A phenylalanine, set in a strand between a threonine and a cysteine, marked the binding site on the target, a methyltransferase domain-containing protein from Mycobacteriales. All structures and all effects on binding reported here came from computation, not experiment.

Target sequence: MLSERDHWLSITDDPQWRRNHIADPNISLNETLAAITKPFPQSPKRILEIGCGYGRLTREIGRRYIEAEVFGQDISPLVLRAACDYDPGTTFCDGPLIALPPMDAVYSVAVFQHLPDLDKRRYIVEAAGVMNLGGALRIQFIEGDRNNFNDHWVDAEQMVSWCDEAGFTNIELDRGLAHRQWTWITAVK

The starting design, a 92-residue minibinder: MDAAIREQIDAFLAVLREVVEEARRGRDPDQPVEIVSYRYNEDRGVLRVHVKIGDHSLFLPSPVDPGAPDPRAPRETGRRRAEFVRALAREA

The predicted pose of the binder on its target:
Amino acid sequence: MLSERDHWLSITDDPQWRRNHIADPNISLNETLAAITKPFPQSPKRILEIGCGYGRLTREIGRRYIEAEVFGQDISPLVLRAACDYDPGTTFCDGPLIALPPMDAVYSVAVFQHLPDLDKRRYIVEAAGVMNLGGALRIQFIEGDRNNFNDHWVDAEQMVSWCDEAGFTNIELDRGLAHRQWTWITAVK
Amino acid sequence: MDAAIREQIDAFLAVLREVVEEARRGRDPDQPVEIVSYRYNEDRGVLRVHVKIGDHSLFLPSPVDPGAPDPRAPRETGRRRAEFVRALAREA
Repeated sequence: MLSERDHWLSITDDPQWRRNHIADPNISLNETLAAITKPFPQSPKRILEIGCGYGRLTREIGRRYIEAEVFGQDISPLVLRAACDYDPGTTFCDGPLIALPPMDAVYSVAVFQHLPDLDKRRYIVEAAGVMNLGGALRIQFIEGDRNNFNDHWVDAEQMVSWCDEAGFTNIELDRGLAHRQWTWITAVK
Repeated sequence: MDAAIREQIDAFLAVLREVVEEARRGRDPDQPVEIVSYRYNEDRGVLRVHVKIGDHSLFLPSPVDPGAPDPRAPRETGRRRAEFVRALAREA
């Protein structure tokens, strides 16, 4: 049985994968961007997306924050090669977050609902380690008990606990932004 | 490709090679810092560089055409972007 990580890596060579992971047409890009940036500091210098895929959101974030350095992380080097063509203004890396320069905002969309709990926790800890004081963490996830090969939903209390354990403060939740199933957690470094 | 653009690509790659050589000094030979490949995207005026740092890949776009139509093209010089590789190699 392939690990969940191995599964995602196996589908990233596929141009069909890119088409299949283009945003659901029923989810507004503008509403998604608004939900992402809601807790951002006024003028962040560095912004990181966890699980950036081919750069659909990094490109739009960079257009909104023209003075910021934007970074995208994903585990698939093949996907990141495509991202460089789509969003040439963003720096992409497949490595651990703690190797990146300090960030003022870190966000993730449509990723955490697919991560096993150990990986969710690891990303939260790594984000804390790479963030400047006062920086904002903003993660979208789906609440619930679904736990199968492809989906690992989570209780909001658990996300709050992991952020607290990692040293974040001012932890807040928003529900139903951009999609009725989406919960958003904000945590401040 | 415009000769001025080629000249900027060559200048950036020269700086990046110096940075990579400096970052490589003192590292375990089994923990590479190397330029794996590069490709110029003429439509965007951006040089895409793939740098390997240990077991990890960094995909570093570097704008080399200041007249590129992409309004988001980074305004930083090639040297500042190459120095980014040095910083990451030190952390890896």

Each variant was built on the best design so far, termed the parent, and compared with it.

## Variant 1: positions 59 and 91

With valine in place of Phe59 and threonine in place of Glu91, the design was a worse predicted binder than the parent. Phe59, in the binder's third strand, had rested against target Pro77, Leu80, Arg81 and Cys84 and paired with the backbone of Phe92. Glu91, in the second helix, only grazed target Ala99. The variant could not be placed reliably, perhaps because valine was too short to cover that patch.

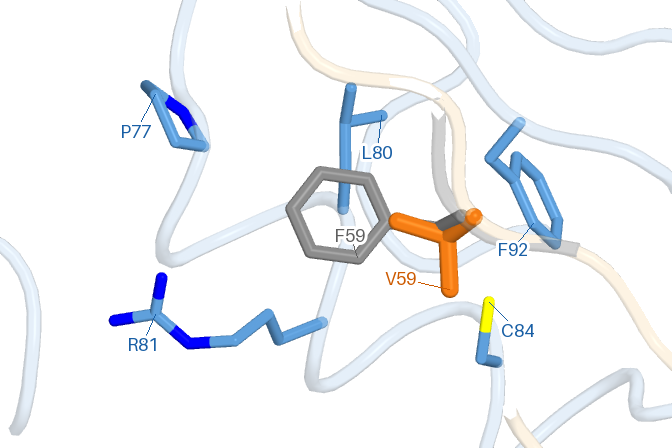
Valine in place of Phe59 near target Leu80, Cys84 and Phe92, with the old side chain gray, the new one orange and the target's residues blue. Dashes in these pictures mark polar contacts in a single prediction; only those that persist from model to model count as bonds in the text.

## Variant 2: positions 39 and 61

Histidine in place of both Arg39 and Pro61 reduced predicted binding. Arg39, in the first strand, had scarcely reached target Asp85, whereas Pro61, in the third, lay against target Pro88 and Thr90. No dependable complex emerged; the compact proline may have fitted this loop better.

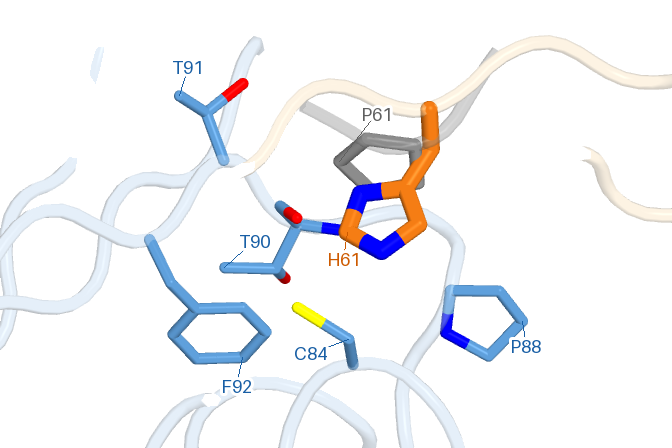
Histidine in place of Pro61 near target Pro88 and Thr90.

## Variant 3: positions 59 and 60

According to the prediction, valine in place of Phe59 with phenylalanine in place of Leu60 bound worse than the parent. Leu60 had only brushed target Thr91, and the new binding mode was uncertain. Neighbouring strand residues point in opposite directions, so the added ring was unlikely to replace the lost one.

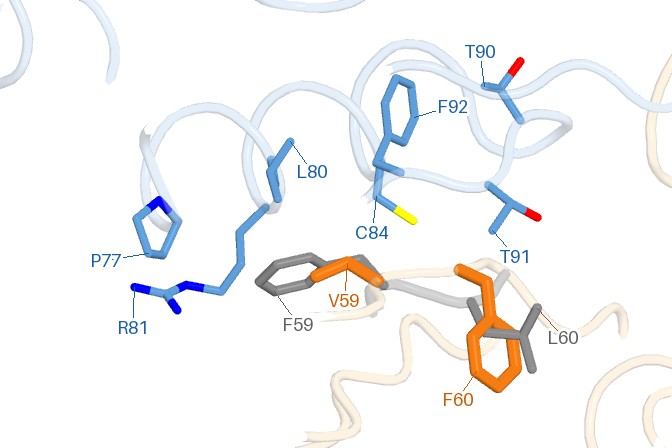
Valine in place of Phe59 and phenylalanine in place of Leu60 near target Cys84, Thr91 and Phe92.

## Variant 4: positions 44 and 72

When glutamate was put in place of Arg44 and phenylalanine in place of Arg72, predicted binding went down. Loop residue Arg44 had sat near the like-charged target Arg59, and Arg72, in the second helix, skimmed target Ile66 and Gly89. The charge reversal looked favorable, yet no reliable complex formed, a result the contacts left unexplained.

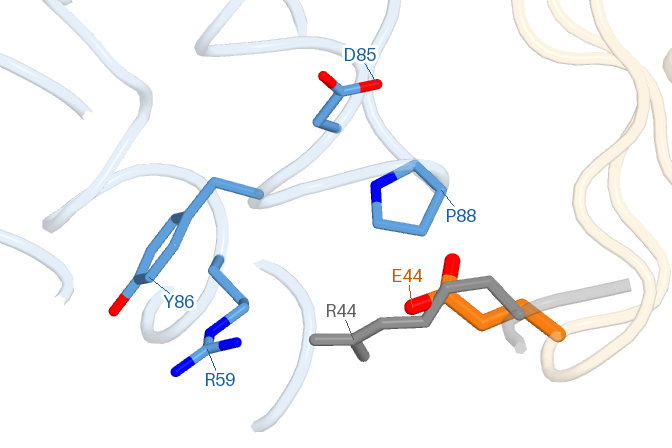
Glutamate in place of Arg44 near target Arg59 and Asp85.

## Variant 5: positions 59 and 91

For valine in place of Phe59 with glutamine in place of Glu91, the computed outcome was worse than the parent's. Placement was again uncertain. Three losses with different accompanying mutations implicated the valine, although it was never tested alone.

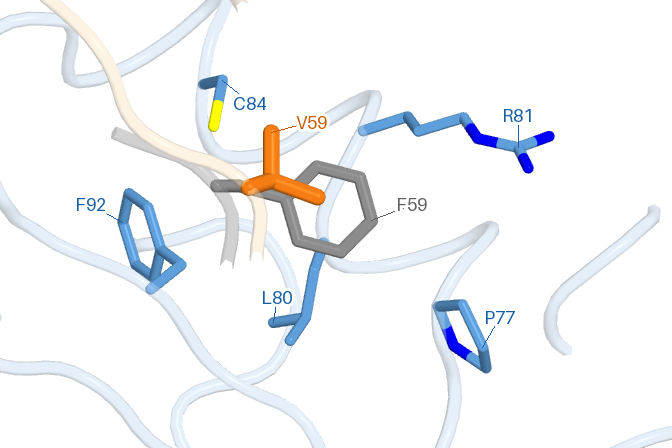
Valine in place of Phe59 near target Pro77, Leu80 and Cys84.

## Variant 6: positions 72 and 87

With alanine in place of Arg72 and serine in place of Ala87, the design was a better predicted binder and became the parent. Neither new residue, both in the second helix, touched the target consistently, so the effect was probably indirect. The binder shifted: Pro61 exchanged target Pro88 for Gly89 and Thr91, Ser62 formed a backbone hydrogen bond with Pro88, and binder Arg81 lost its bond to Thr91.

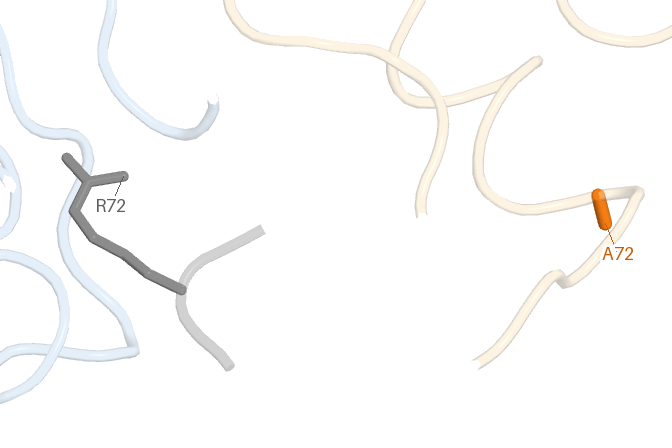
Alanine in place of Arg72, with the old binder laid onto the new pose and no target residue close enough to draw.

## Variant 7: positions 57 and 61

Valine in place of Ser57 with tyrosine in place of Pro61 sharply reduced predicted binding. Ser57, in the third strand, had hydrogen-bonded to target Asp94 through its backbone, and Pro61 had fitted against Gly89, Thr90 and Thr91. No trustworthy complex remained. As in variant 2, a bulkier ring at 61 may have crowded the loop.

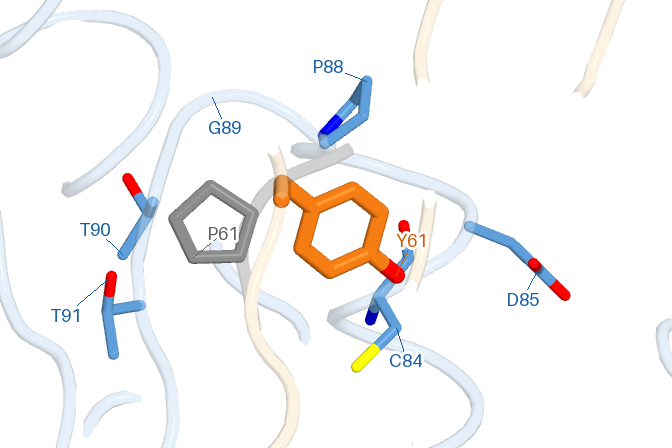
Tyrosine in place of Pro61 near target Gly89, Thr90 and Thr91.

## Variant 8: positions 37 and 57

According to the prediction, aspartate in place of Ser37 with histidine in place of Ser57 bound better, and both were carried forward. Position 37, in the first strand, went from no stable contact to a salt bridge with target Arg81. His57 kept the backbone bonds to target Asp94 and added packing against it and Pro77. Either gain could have outweighed the losses, which included the salt bridge from binder Arg48 to target Asp85.

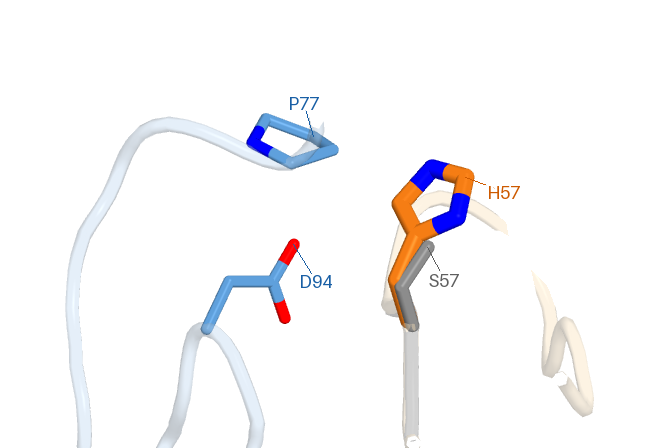
Histidine in place of Ser57 near target Pro77 and Asp94.

## Variant 9: positions 59 and 81

When histidine was put in place of Phe59 and leucine in place of binder Arg81, predicted binding stayed flat, and the parent was retained. His59 lost contact with target Arg81 but preserved the backbone pairing and the packing against Leu80, Cys84 and Phe92, suggesting that another flat ring could serve. Leu81, in the second helix, gave up a salt bridge with target Glu69.

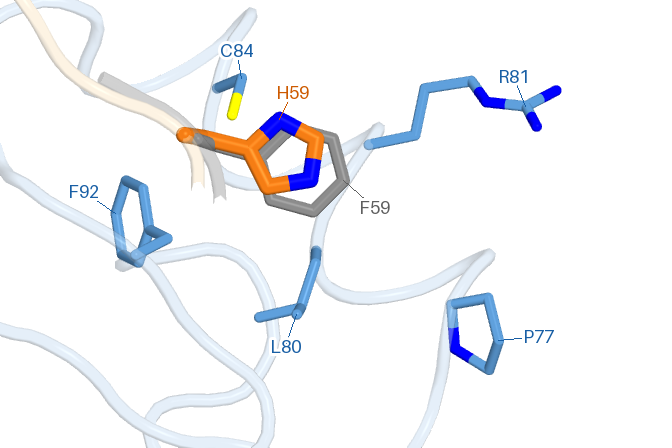
Histidine in place of Phe59 near target Leu80, Cys84 and Phe92.

## Variant 10: positions 58 and 59

For phenylalanine in place of Leu58 with isoleucine in place of Phe59, the computed outcome was far worse. Leu58 had lightly touched the target strand from Thr91 to Cys93, and the variant had no credible placement. Isoleucine, branched like valine, may have been a poor substitute for a ring, though crowding at 58 was also possible.

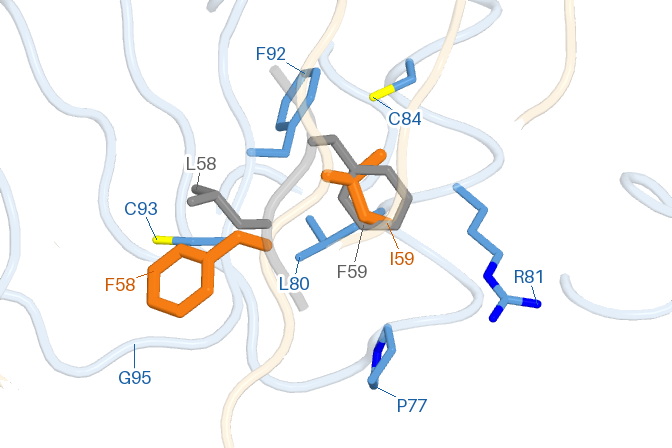
Phenylalanine in place of Leu58 and isoleucine in place of Phe59 near target Cys84, Phe92 and Cys93.

## Variant 11: positions 56 and 64

With tyrosine in place of His56 and isoleucine in place of Val64, the design was a far worse predicted binder. Tyr56, in the third strand, still lay against target Gly95 and Pro96 but lacked the histidine's hydrogen bonds to Asp94 and Gly95. Loop position 64 made no lasting contact in either form, although nearby Pro61 lost its packing against target Gly89 and Thr91.

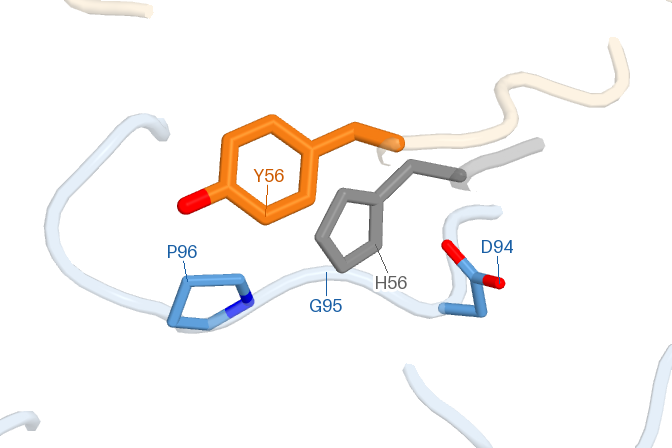
Tyrosine in place of His56 near target Asp94, Gly95 and Pro96.

## Variant 12: positions 58 and 81

Histidine in place of Leu58 with tyrosine in place of binder Arg81 greatly reduced predicted binding. His58 gained packing against target Cys93, but Tyr81 lost the Glu69 salt bridge, and binder Phe84 and Ser87 left target Phe71 and Ala99, respectively. Variant 9 had tolerated losing that bridge, so disturbed helix packing was the likelier cause.

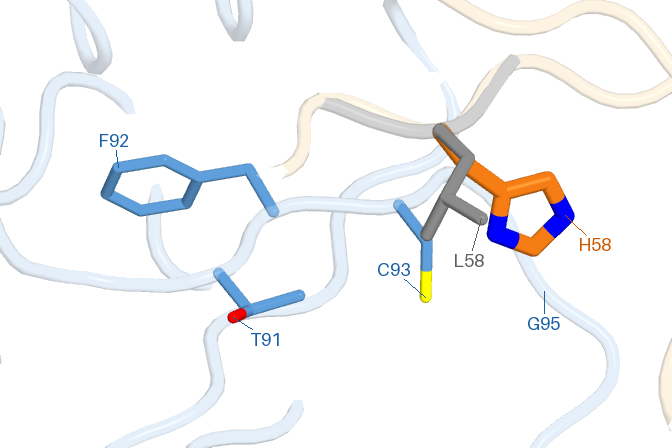
Histidine in place of Leu58 near target Thr91, Phe92 and Cys93.

## Variant 13: positions 9 and 56

According to the prediction, alanine in place of Ile9 with tyrosine in place of His56 bound better, giving a new parent. Position 9, in the first helix, stayed clear of the target, and Tyr56 behaved as in variant 11. Binder Asn41 gained contact with target Pro88, and Leu58 with Cys93. The opposite outcomes of these two variants pointed to indirect effects from positions 9 or 64.

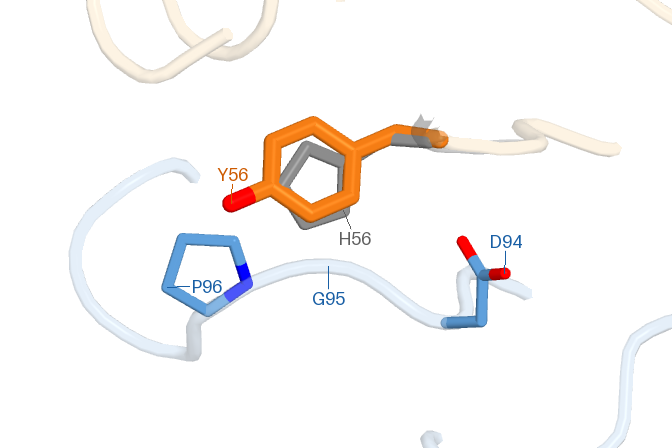
Tyrosine in place of His56 beside target Gly95 and Pro96.

## Variant 14: positions 84 and 88

When tryptophan was put in place of Phe84 and glutamine in place of Leu88, predicted binding fell steeply. On the second helix, Trp84 kept the contacts with target Phe71, Thr91 and Pro101 and added Leu100. Gln88 kept target Ala99 but lost Cys93, as did binder Leu58. An oversized ring or a polar amide could each have upset this largely nonpolar patch.

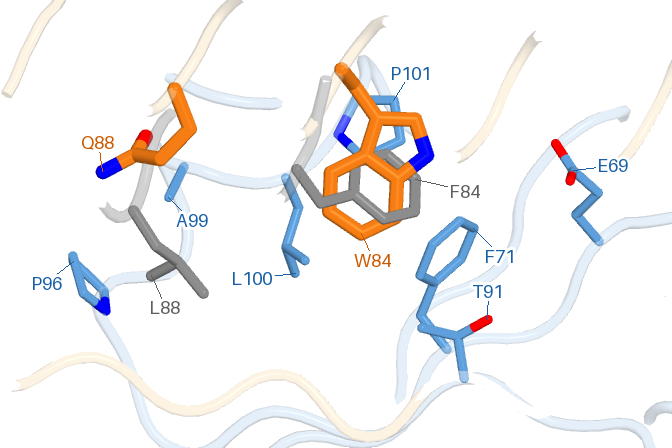
Tryptophan in place of Phe84 and glutamine in place of Leu88 near target Phe71, Ala99 and Pro101.

## Variant 15: positions 46 and 84

For alanine in place of Val46 with lysine in place of Phe84, the computed outcome was far worse. Ala46, in the second strand, still touched target Pro88, but binder Asn41 and Arg44 no longer did. Lys84 traded the ring's packing for a salt bridge with target Glu69 and a hydrogen bond to Thr91, apparently a poor exchange.

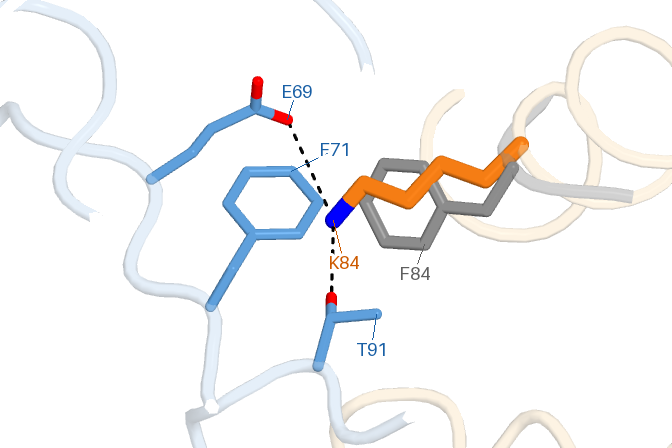
Lysine in place of Phe84 near target Glu69, Phe71 and Thr91, with the old binder laid onto the new pose.

## Variant 16: positions 84 and 88

With methionine in place of Phe84 and tyrosine in place of Leu88, the design was a better predicted binder and became the parent. Flexible, nonpolar Met84 preserved the packing against target Phe71, Thr91 and Pro101. Tyr88 kept Cys93 and Ala99, extended to Gly95, Pro96 and Leu100, and hydrogen-bonded to the Pro96 backbone. This broader coverage plausibly contributed, though neither mutation was isolated.

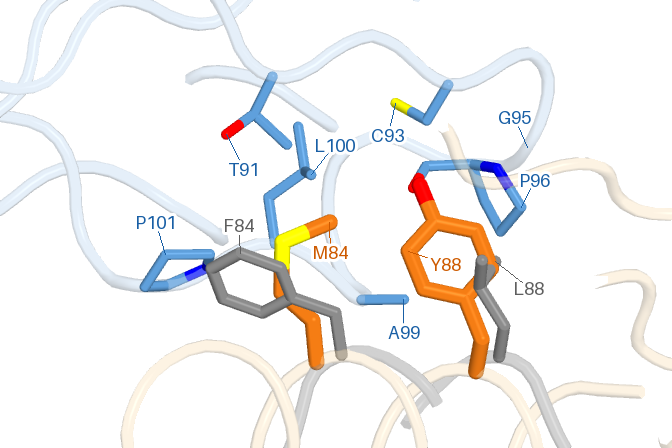
Tyrosine in place of Leu88 and methionine in place of Phe84 near target Cys93, Pro96, Leu100 and Pro101.

## Variant 17: positions 48 and 55

Isoleucine in place of Arg48 with glutamate in place of Asp55 did essentially nothing to predicted binding, and neither was kept. Ile48, in the second strand, removed a positive charge near target Arg81, retained Cys84 and reached Pro88, without evident benefit. Loop position 55 remained in marginal contact with target Asp94.

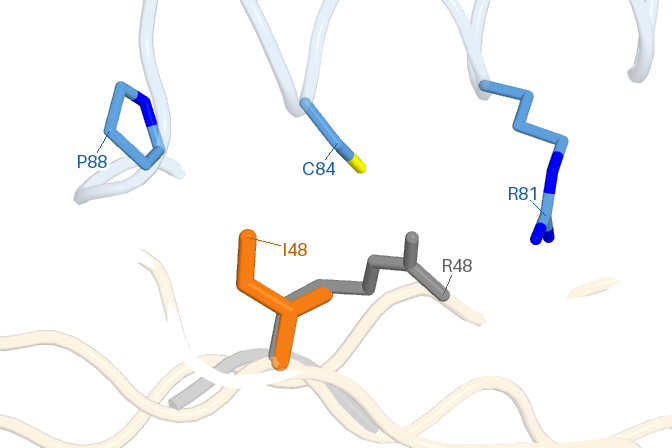
Isoleucine in place of Arg48 near target Arg81, Cys84 and Pro88.

## The resulting design

Variant 16 was the overall best, with a confidently modelled interface and far better predicted binding than the start. It carried Ala9, Asp37, Tyr56, His57, Ala72, Met84, Ser87 and Tyr88.

Its sequence: MDAAIREQADAFLAVLREVVEEARRGRDPDQPVEIVDYRYNEDRGVLRVHVKIGDYHLFLPSPVDPGAPDPAAPRETGRRRAEMVRSYAREA

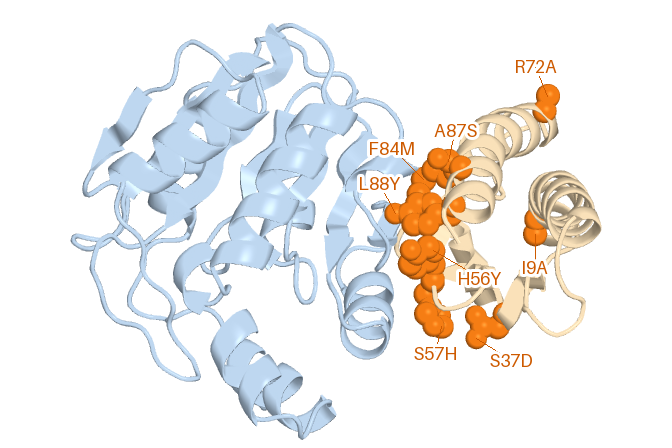
The final complex, with the target pale blue, the binder pale orange and side chains differing from the start as orange spheres.

## What the predictions favored

The predictions favored a binder strand paired with target Phe92 and Asp94 through positions 59 and 57. Side chains that suited it were a flat ring at 59 against target Leu80 and Cys84, histidine at 57 against Pro77, and a compact proline at 61. Aspartate at 37 complemented target Arg81. On the second helix, they favored methionine or phenylalanine at 84 against target Phe71 and Pro101, and tyrosine at 88 reaching from Cys93 to Leu100.

Designs were predicted to fare worse with valine or isoleucine at 59, aromatic rings at 58 or 61, tryptophan or lysine at 84, or glutamine at 88. Because mutations always came in pairs, each of these preferences remained an inference.